The target is an HTH HxlR-type domain-containing protein from bacteria, a member of a family of DNA-binding transcription regulators. The binder is a nanobody. Every structure and every outcome described here is the output of a prediction model, and no experiment has tested any of it. Residues are numbered sequentially along each chain, not by an antibody scheme.

Target sequence: MRVSDIAAATCSIARALGAIGDPWTLLILRELFLGQRRFEEFQAQTGMAPYLLSRRLAKLAARDIVARVPYRQRPVRYEYRLTEKGRDLHAVVVALAGWGDRWASGPEGPPLTLIHKACGQETHPVLACSACGKPVEAHDLRARIGPAMQAERRLNRERFRARTRRAARPASPDTTESAPK

Starting design: DVQLVESGGGLVQPGGSLRLSCAYSGSTSGIVLVDWYRQAPGKERELVAGILVDPDLPADSTNYADSVKGRFTISRDSAKNTVYLQMNSLKPEDTAVYYCNAFLGITTSGYDYWGQGTQVTVSS

Computed backbone of the complex, before any changes:
Amino acid sequence: MRVSDIAAATCSIARALGAIGDPWTLLILRELFLGQRRFEEFQAQTGMAPYLLSRRLAKLAARDIVARVPYRQRPVRYEYRLTEKGRDLHAVVVALAGWGDRWASGPEGPPLTLIHKACGQETHPVLACSACGKPVEAHDLRARIGPAMQAERRLNRERFRARTRRAARPASPDTTESAPK
Amino acid sequence: DVQLVESGGGLVQPGGSLRLSCAYSGSTSGIVLVDWYRQAPGKERELVAGILVDPDLPADSTNYADSVKGRFTISRDSAKNTVYLQMNSLKPEDTAVYYCNAFLGITTSGYDYWGQGTQVTVSS
């Protein structure tokens, strides 16, 4: 399954992965949330070839996650800023960092300390229920799947079962190219 | 505004060569990338090759689709505001309309521009 196939799915997680679901894009977002704005700094911190970095930034701009704006006029020079839509990815980046700190950190522990500006304390963000404010753990939620996603999932199961049934029969000499698209 | 004019398309036999040109004009100082795309009948438009043209960045970083690596070469002449696609060892599968795309990324709208396209036909 290609990234373009994932981006076309009904699931919101899958659609988000179409926009930000590669390691390089997530590292560019990290730099933006650390306050970096310049192409050279993104390149230094990610090690990306310039064409690939420009292409990732172009995709983020096309999705209105970043804006490329002039910061100097003679000569014109550009920086990248998060849009309001882009700033909403803060929770995703911080959650990913929190998981990485807990389960994938090196021997020196978490490499980055977050300070809450309002209270001044070292902190780590937590999930809370938007309705009641109480903490949310992995088993505190149940999901209700909507009709469009249910239909897609049923179709996917049917297509898989058809492939499995065909593979279990003696092959027809002429029909090996019936694989799903 | 940026205007893109493709040229150099035509009919060629398999194994032949063509060179496409994309001349860009107008407010070009913000252009970061120039890409070549192609669209065969009944297919989606696909990236063929691209080149970094931003004067503030390291020169001439390029990228190619796997299907054209080793056969196609993208290059530029910054004095002429032109990007070239040299296409060698052409195959019938390369038959498509080829489009030039220039990316600026400077606004929430109008962040890229497209040419009108040039037809490449590879047939015996």
């Amino acid at each position: 399954m290609r990234v373009s196939d994932i981006a076309a799915a009904t699931c919101s997680i899958a659609r988000a992965l179409g926009a930000i679901g590669d390691p390089w894009t997530l590292l560019i977002l990290r730099e933006l949330f650390l306050g970096q704005r310049r192409f050279e700094e993104f390149q230094a911190q990610t090690g990306m070839a310039p064409y690939l970095l420009s292409r990732r930034l172009a995709k983020l701009a096309a999705r209105d996650i970043v804006a490329r704006v002039p910061y100097r006029q003679r000569p014109v020079r550009y920086e990248y800023r998060l849009t309001e839509k882009g700033r909403d990815l803060h929770a995703v980046v911080v959650a990913l960092a929190g998981w990485g700190d807990r389960w994938a950190s090196g021997p020196e522990g978490p490499p980055l300390t977050l300070i809450h500006k309002a209270c001044g304390q070292e902190t780590h963000p937590v999930l809370a229920c938007s309705a009641c404010g109480k903490p949310v753990e992995a088993h505190d939620l149940r999901a209700r799947i909507g009709p469009a996603m249910q239909a897609e999932r049923r179709l996917n199961r049917e297509r898989f079962r058809a492939r499995t049934r065909r593979a279990a029969r003696p092959a027809s000499p002429d029909t090996t190219e019936s694989a799903p698209k | 505004d940026v205007q893109l004019v493709e040229s150099g398309g035509g009919l060629v036999q398999p194994g032949g060569s063509l060179r496409l040109s994309c001349a860009y004009s107008g407010s070009t100082s913000g252009i970061v990338l120039v890409d070549w795309y192609r669209q065969a009948p009944g297919k989606e438009r696909e990236l063929v090759a691209g080149i970094l043209v931003d004067p503030d960045l390291p020169a001439d970083s390029t990228n190619y689709a796997d299907s054209v690596k080793g056969r196609f070469t993208i290059s530029r002449d910054s004095a002429k505001n032109t990007v070239y696609l040299q296409m060698n060892s052409l195959k019938p599968e390369d038959t498509a309309v080829y489009y030039c795309n220039a990316f600026l990324g400077i606004t929430t709208s109008g962040y890229d521009y497209w040419g009108q396209g040039t037809q490449v036909t590879v047939s015996s």

The nanobody sits across target helices carrying F39, P50, Y51, R55, A58 and A62, and reaches strand residues such as R68. Two acids mark the polar part of the modelled interface. In CDR1, D35 hydrogen bonds to target Y51 and forms a salt bridge with R55, which also receives a hydrogen bond from framework Y37. In CDR2, D54 forms a salt bridge with R68. Around them lie greasy contacts: L33 on Y51 and S54, L52 on P50, L57 on F39. CDR3 adds F103 against A58 and Y111 against A62, while the backbones of G30, L104 and G105 hydrogen bond to R68.

## Trial 1: D56S

Here is what D56S is predicted to do to this binder: it raises affinity, and the variant becomes the working design. In CDR2, D56 only grazes target V76 and R77, whereas S56 packs against Y78. The model also loses three contacts with R68, from G30, V32 and L104, so the contact list does not fully account for the gain. A small, uncharged side chain may simply sit more easily beside Y78.

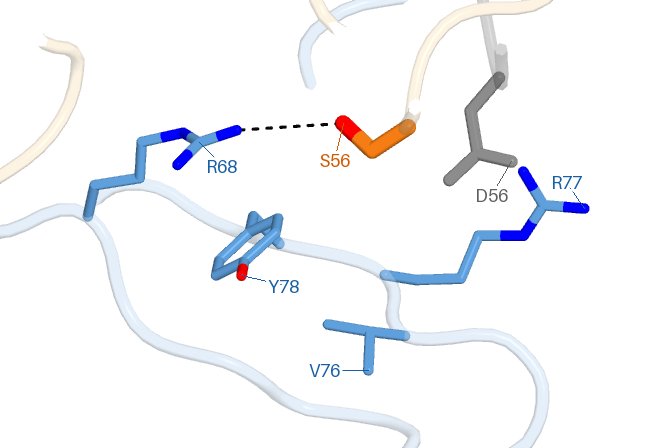
Close-up of D56S near target residues R68, V76, R77 and Y78, with the old side chain in gray, the new one in orange and the target in blue. Here and below, any dashes link polar atoms that lie close in one sampled model; some don't hold up in repeat predictions, and the text doesn't count them.

## Trial 2: D35Y, L52V, G105T

The predicted interface of the D35Y, L52V, G105T variant is likely far worse than that of the working design, which stays as it was. D35 holds Y51 and R55, L52 packs on P50, and G105 lies lightly against R68. The model finds no reliable placement for the variant, so its new contacts cannot be read. Replacing D35 with tyrosine removes the negative charge facing R55, a plausible contributor, but the three mutations are not separated.

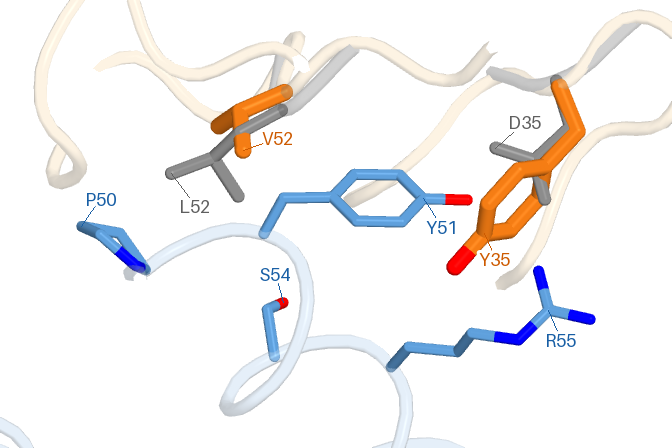
Close-up of D35Y and L52V, laid onto the earlier design's pose, near target residues P50, Y51, S54 and R55.

## Trial 3: F103Y

Binding to the target is what is assessed here, and the F103Y variant is predicted to bind about as strongly as the working design. The mutation is not carried forward. In CDR3, F103 makes slight contact with target K59. Y103 packs on A58 and its side chain hydrogen bonds to the A58 backbone. Tyrosine keeps the aromatic ring and adds a polar group, but the extra hydrogen bond brings no clear predicted advantage.

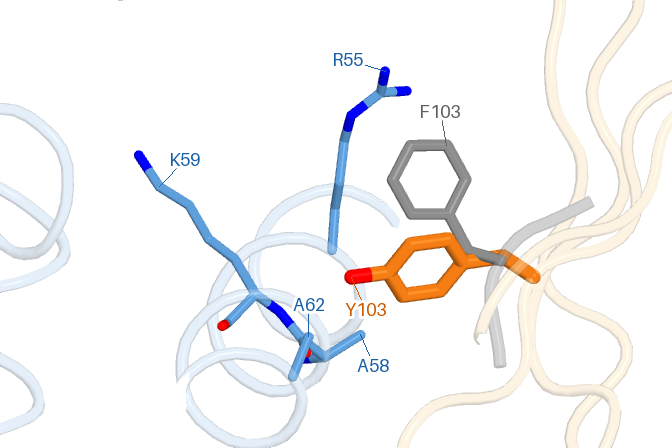
Close-up of F103Y near target residues R55, A58, K59 and A62.

## Trial 4: L33D

Predicted binding by the L33D variant trails that of the working design by a wide margin, and the mutation is dropped. L33, in CDR1, packs on target Y51, S54 and R55. With aspartate there, the model no longer settles on a dependable pose. The likely reason is that a short, charged side chain cannot replace leucine's greasy packing, even with R55 nearby.

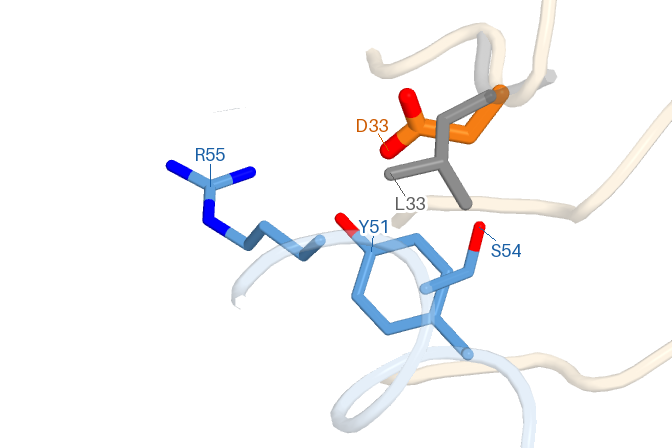
Close-up of L33D, laid onto the earlier design's pose, near target residues Y51, S54 and R55.

## Trial 5: I106V

Here is what I106V is expected to do: it raises affinity, and V106 enters the working design. The residue lies in CDR3, at the edge of target A61, and its contact is equally faint before and after. Valine is slightly smaller than isoleucine and just as greasy. The contacts do not explain the improvement.

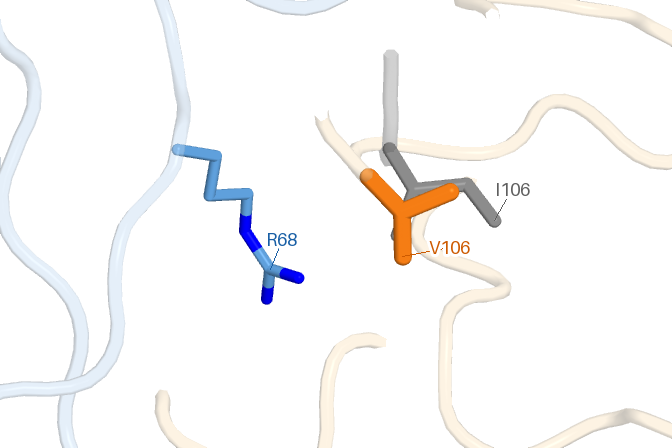
Close-up of I106V near target residue R68.

## Trial 6: D54R

The predicted interface with D54R is likely far worse than that of the working design, which keeps D54. This CDR2 aspartate forms a salt bridge with target R68. Arginine reverses the charge, and the variant has no trustworthy modelled pose. Two positive side chains facing each other would be expected to repel, which fits the large predicted loss.

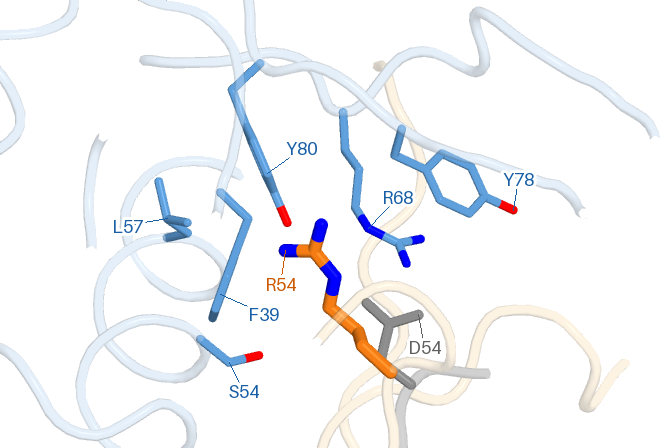
Close-up of D54R, laid onto the earlier design's pose, near target residues F39, S54, L57, R68, Y78 and Y80.

## Trial 7: G30W, D54N, G105A

The variant with G30W, D54N and G105A is predicted to bind far less strongly than the working design, and none of the three is kept. Before the change, G30 has no steady target contact, D54 pairs with R68, and G105 lies lightly against A61 and R68. No firm pose emerges afterward. Asparagine is close to aspartate in size but lacks its charge, so losing the pairing with R68 may contribute. The trial cannot apportion blame.

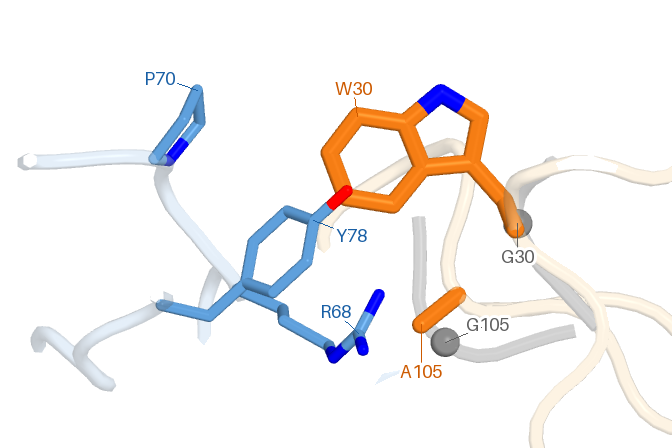
Close-up of G105A and G30W, laid onto the earlier design's pose, near target residues R68, P70 and Y78.

## Trial 8: V32T, L33N, D35F, I51L

Predicted binding by the V32T, L33N, D35F, I51L variant falls far behind that of the working design, which is unchanged. L33 packs on Y51, S54 and R55, and D35 engages Y51 and R55; V32 and I51 make only light contacts. The model cannot place the variant with confidence. L33N puts a polar group where a greasy one was, and D35F does the reverse, so polarity is mismatched at two neighboring sites. That is a reasonable inference, not an isolated cause.

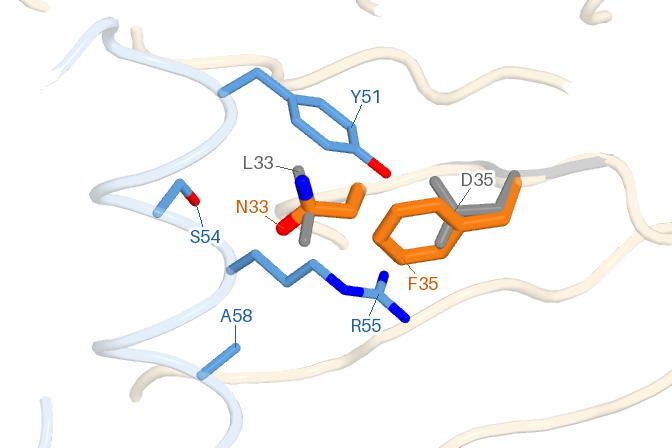
Close-up of D35F and L33N, laid onto the earlier design's pose, near target residues Y51, S54, R55 and A58.

## Trial 9: G50A, L57F, F103Y

Here is the predicted effect of combining G50A, L57F and F103Y: affinity drops sharply, and the working design stands. G50 lies near target Y51, binder L57 packs on F39, and F103 packs on A58 and K59. The variant's pose is too uncertain to interpret. F103Y alone makes little predicted difference in trial 3, which points toward G50A, L57F or the combination. Both add bulk, which may fit poorly, but neither is tested alone.

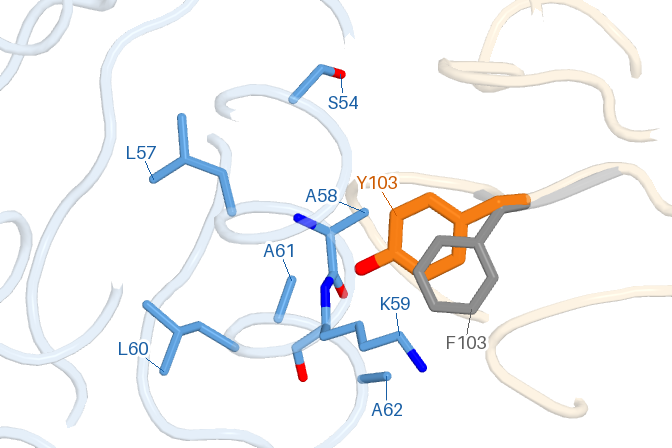
Close-up of F103Y, laid onto the earlier design's pose, near target residues S54, L57, A58, K59, L60, A61 and A62.

## Trial 10: G105L

The predicted interface of the G105L variant is likely better than that of the working design, and L105 is carried forward. G105, in CDR3, only brushes A61 and R68; L105 packs on A58 and R68. Nearby, T107 gains a backbone-to-backbone hydrogen bond with R68 and T108 packs on A67, while Y37 loses its hydrogen bond to R55 and F103 its packing on K59. The likely benefit is a greasy side chain where glycine offers none.

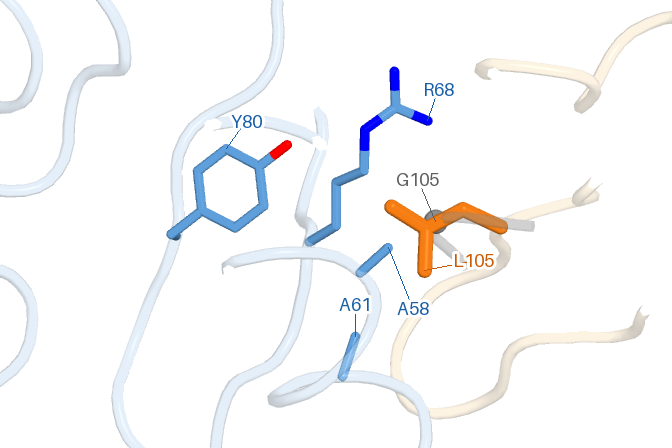
Close-up of G105L near target residues A58, A61, R68 and Y80.

## Trial 11: Y111F

The Y111F variant is predicted to bind about as strongly as the working design, and the mutation is not adopted. In the current model this CDR3 residue has no steady target contact, and neither does its replacement. Removing tyrosine's hydroxyl therefore costs no visible interaction, consistent with the flat result.

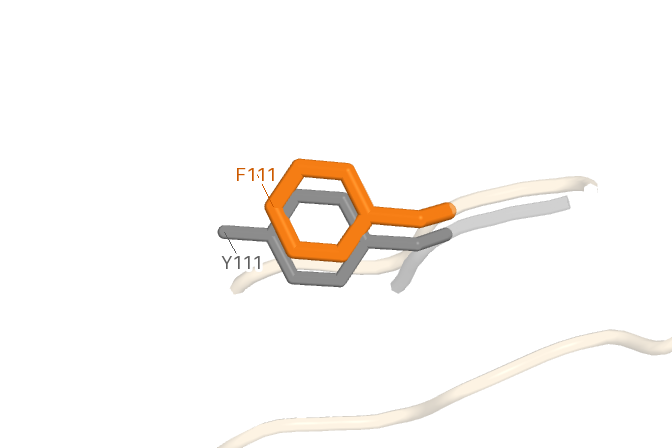
Close-up of Y111F, with no target residue close enough to be drawn.

## Trial 12: D35S

Predicted binding by the D35S variant trails far behind that of the working design, so D35 remains. The aspartate hydrogen bonds to and packs on Y51, and forms a salt bridge with R55. Serine is polar but shorter and uncharged, so it cannot supply that salt bridge, and the model yields no reliable pose. Here D35 changes alone, so the predicted loss belongs to this position.

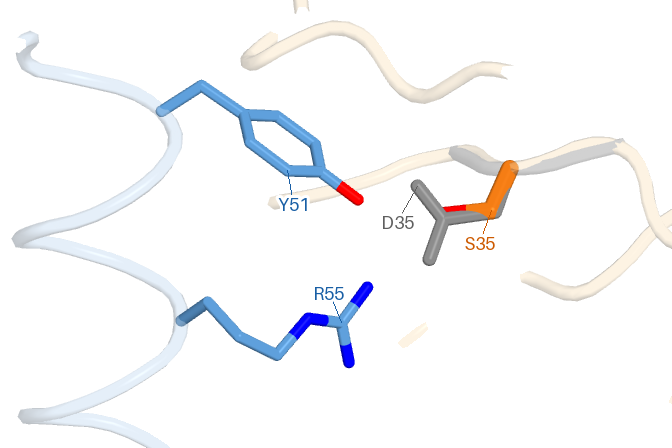
Close-up of D35S, laid onto the earlier design's pose, near target residues Y51 and R55.

## Trial 13: T108G

Here is what T108G does in prediction: it leaves affinity about unchanged, and T108 stays in the working design. T108 packs on target A67, while G108 lightly meets A61, A62 and D64. L52, S56 and L105 gain packing on S54, V76 and A62 respectively. Against that, L33 loses packing on S54, D35 loses packing on Y51, and T107 loses its backbone hydrogen bond with R68. These gains and losses may roughly cancel.

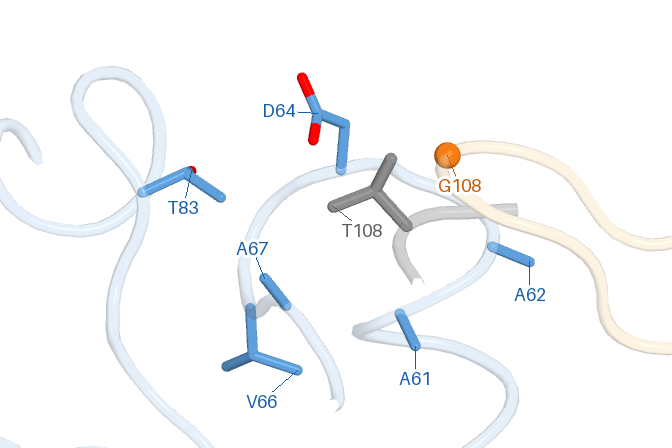
Close-up of T108G near target residues A61, A62, D64, V66, A67 and T83.

## Trial 14: L33F, D35G, D54Y, T107V

The predicted interface of the variant carrying L33F, D35G, D54Y and T107V is likely far worse than that of the working design, which is retained. L33 packs on Y51, S54 and R55; D35 pairs with R55 and D54 with R68; T107 hydrogen bonds to R68 through its backbone. No confident arrangement replaces these. Two mutations remove acids that face arginines, which probably matters, though L33F and T107V remain unresolved.

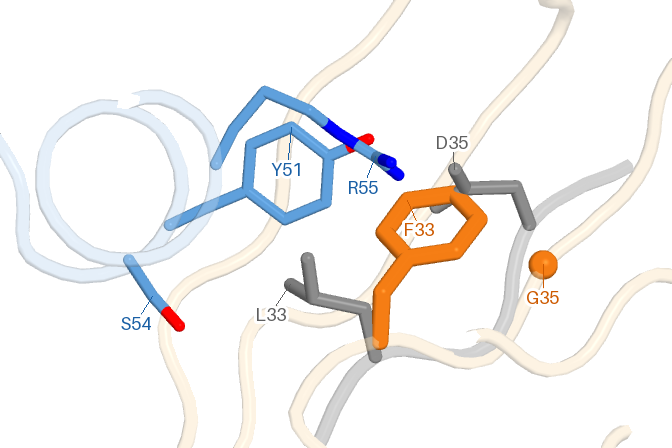
Close-up of L33F and D35G, laid onto the earlier design's pose, near target residues Y51, S54 and R55.

## Trial 15: L33I, L57I, L105F, T108G

The variant with L33I, L57I, L105F and T108G is predicted to bind more strongly than the working design, and all four mutations are carried forward. I33 and I57 keep their predecessors' contacts, with Y51, S54 and R55 and with F39. F105 reaches further than L105, packing on target L57, A58, A61, A67, R68 and Y80. G108 forms a backbone-to-backbone hydrogen bond with A61, although T108G alone is neutral in trial 13. The broad aromatic ring at 105 is a plausible source of the gain, but the trial does not isolate it.

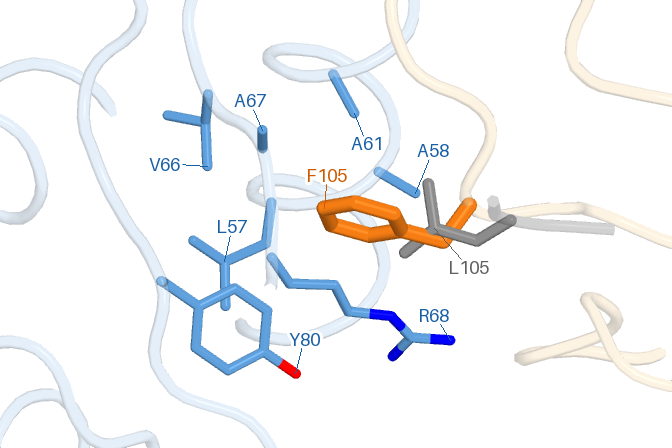
Close-up of L105F near target residues L57, A58, A61, V66, A67, R68 and Y80.

## Trial 16: F103I, S109G, Y111F

Predicted binding by the F103I, S109G, Y111F variant surpasses that of the working design, and the three mutations are kept. F103 packs on R55, A58 and K59; I103 retains only R55. Y111 packs on A62, while F111 covers A58, K59 and A62. S109 and G109 both touch A62 lightly, and F105 gains packing on V66. One reading is that F111 takes over the surface given up by the smaller I103. Y111F alone is neutral in trial 11, so the gain may depend on the combination or the changed surroundings.

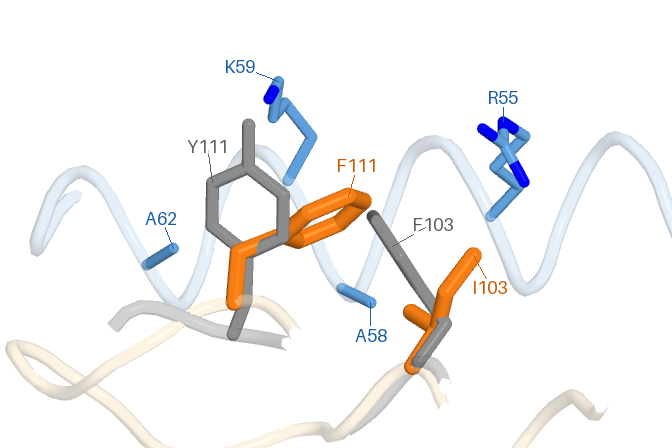
Close-up of F103I and Y111F near target residues R55, A58, K59 and A62.

## What this target wants from a binder

The variant from trial 16 is the overall best, and its predicted binding is far better than that of the starting design.

Final design: DVQLVESGGGLVQPGGSLRLSCAYSGSTSGIVIVDWYRQAPGKERELVAGILVDPSIPADSTNYADSVKGRFTISRDSAKNTVYLQMNSLKPEDTAVYYCNAILFVTGGGFDYWGQGTQVTVSS

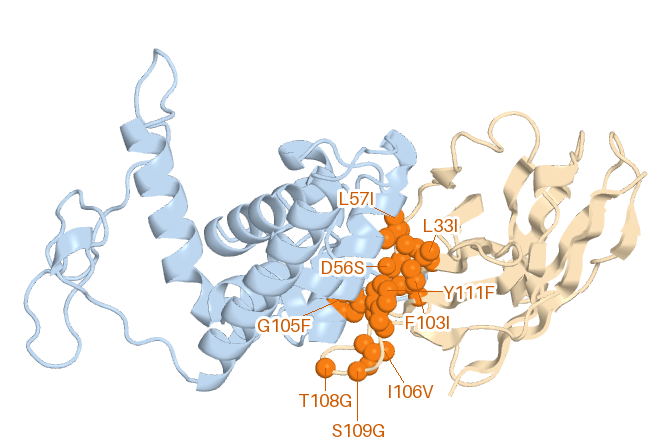
The whole final complex, with the target in pale blue, the binder in pale orange and the side chains that differ from the start as orange spheres.

The predictions favor an acid at binder positions 35 and 54, facing target R55 and R68. D35S and D54R, each tested alone, are predicted to be far worse, and no trial that replaces either acid does well. Position 33 favors a greasy, branched side chain: leucine and isoleucine both pack on Y51, S54 and R55, while aspartate alone is strongly disfavored. Asparagine and phenylalanine appear there only in losing combinations.

Position 105 rewards greasy reach over A58 and R68. Leucine improves on glycine by itself, and phenylalanine extends the contact, though its own share of the gain is unproven. Position 57 keeps its packing on F39 with leucine or isoleucine; phenylalanine is doubtful, having been tried only in a losing group. At 56, serine is favored over aspartate despite nearby R77, so adding acids near every arginine is not a safe rule.

Positions 103, 108 and 111 look more tolerant, since F103Y, T108G and Y111F each change little alone. The main things to avoid are losing or reversing the charge at 35 or 54, and placing a charge at 33.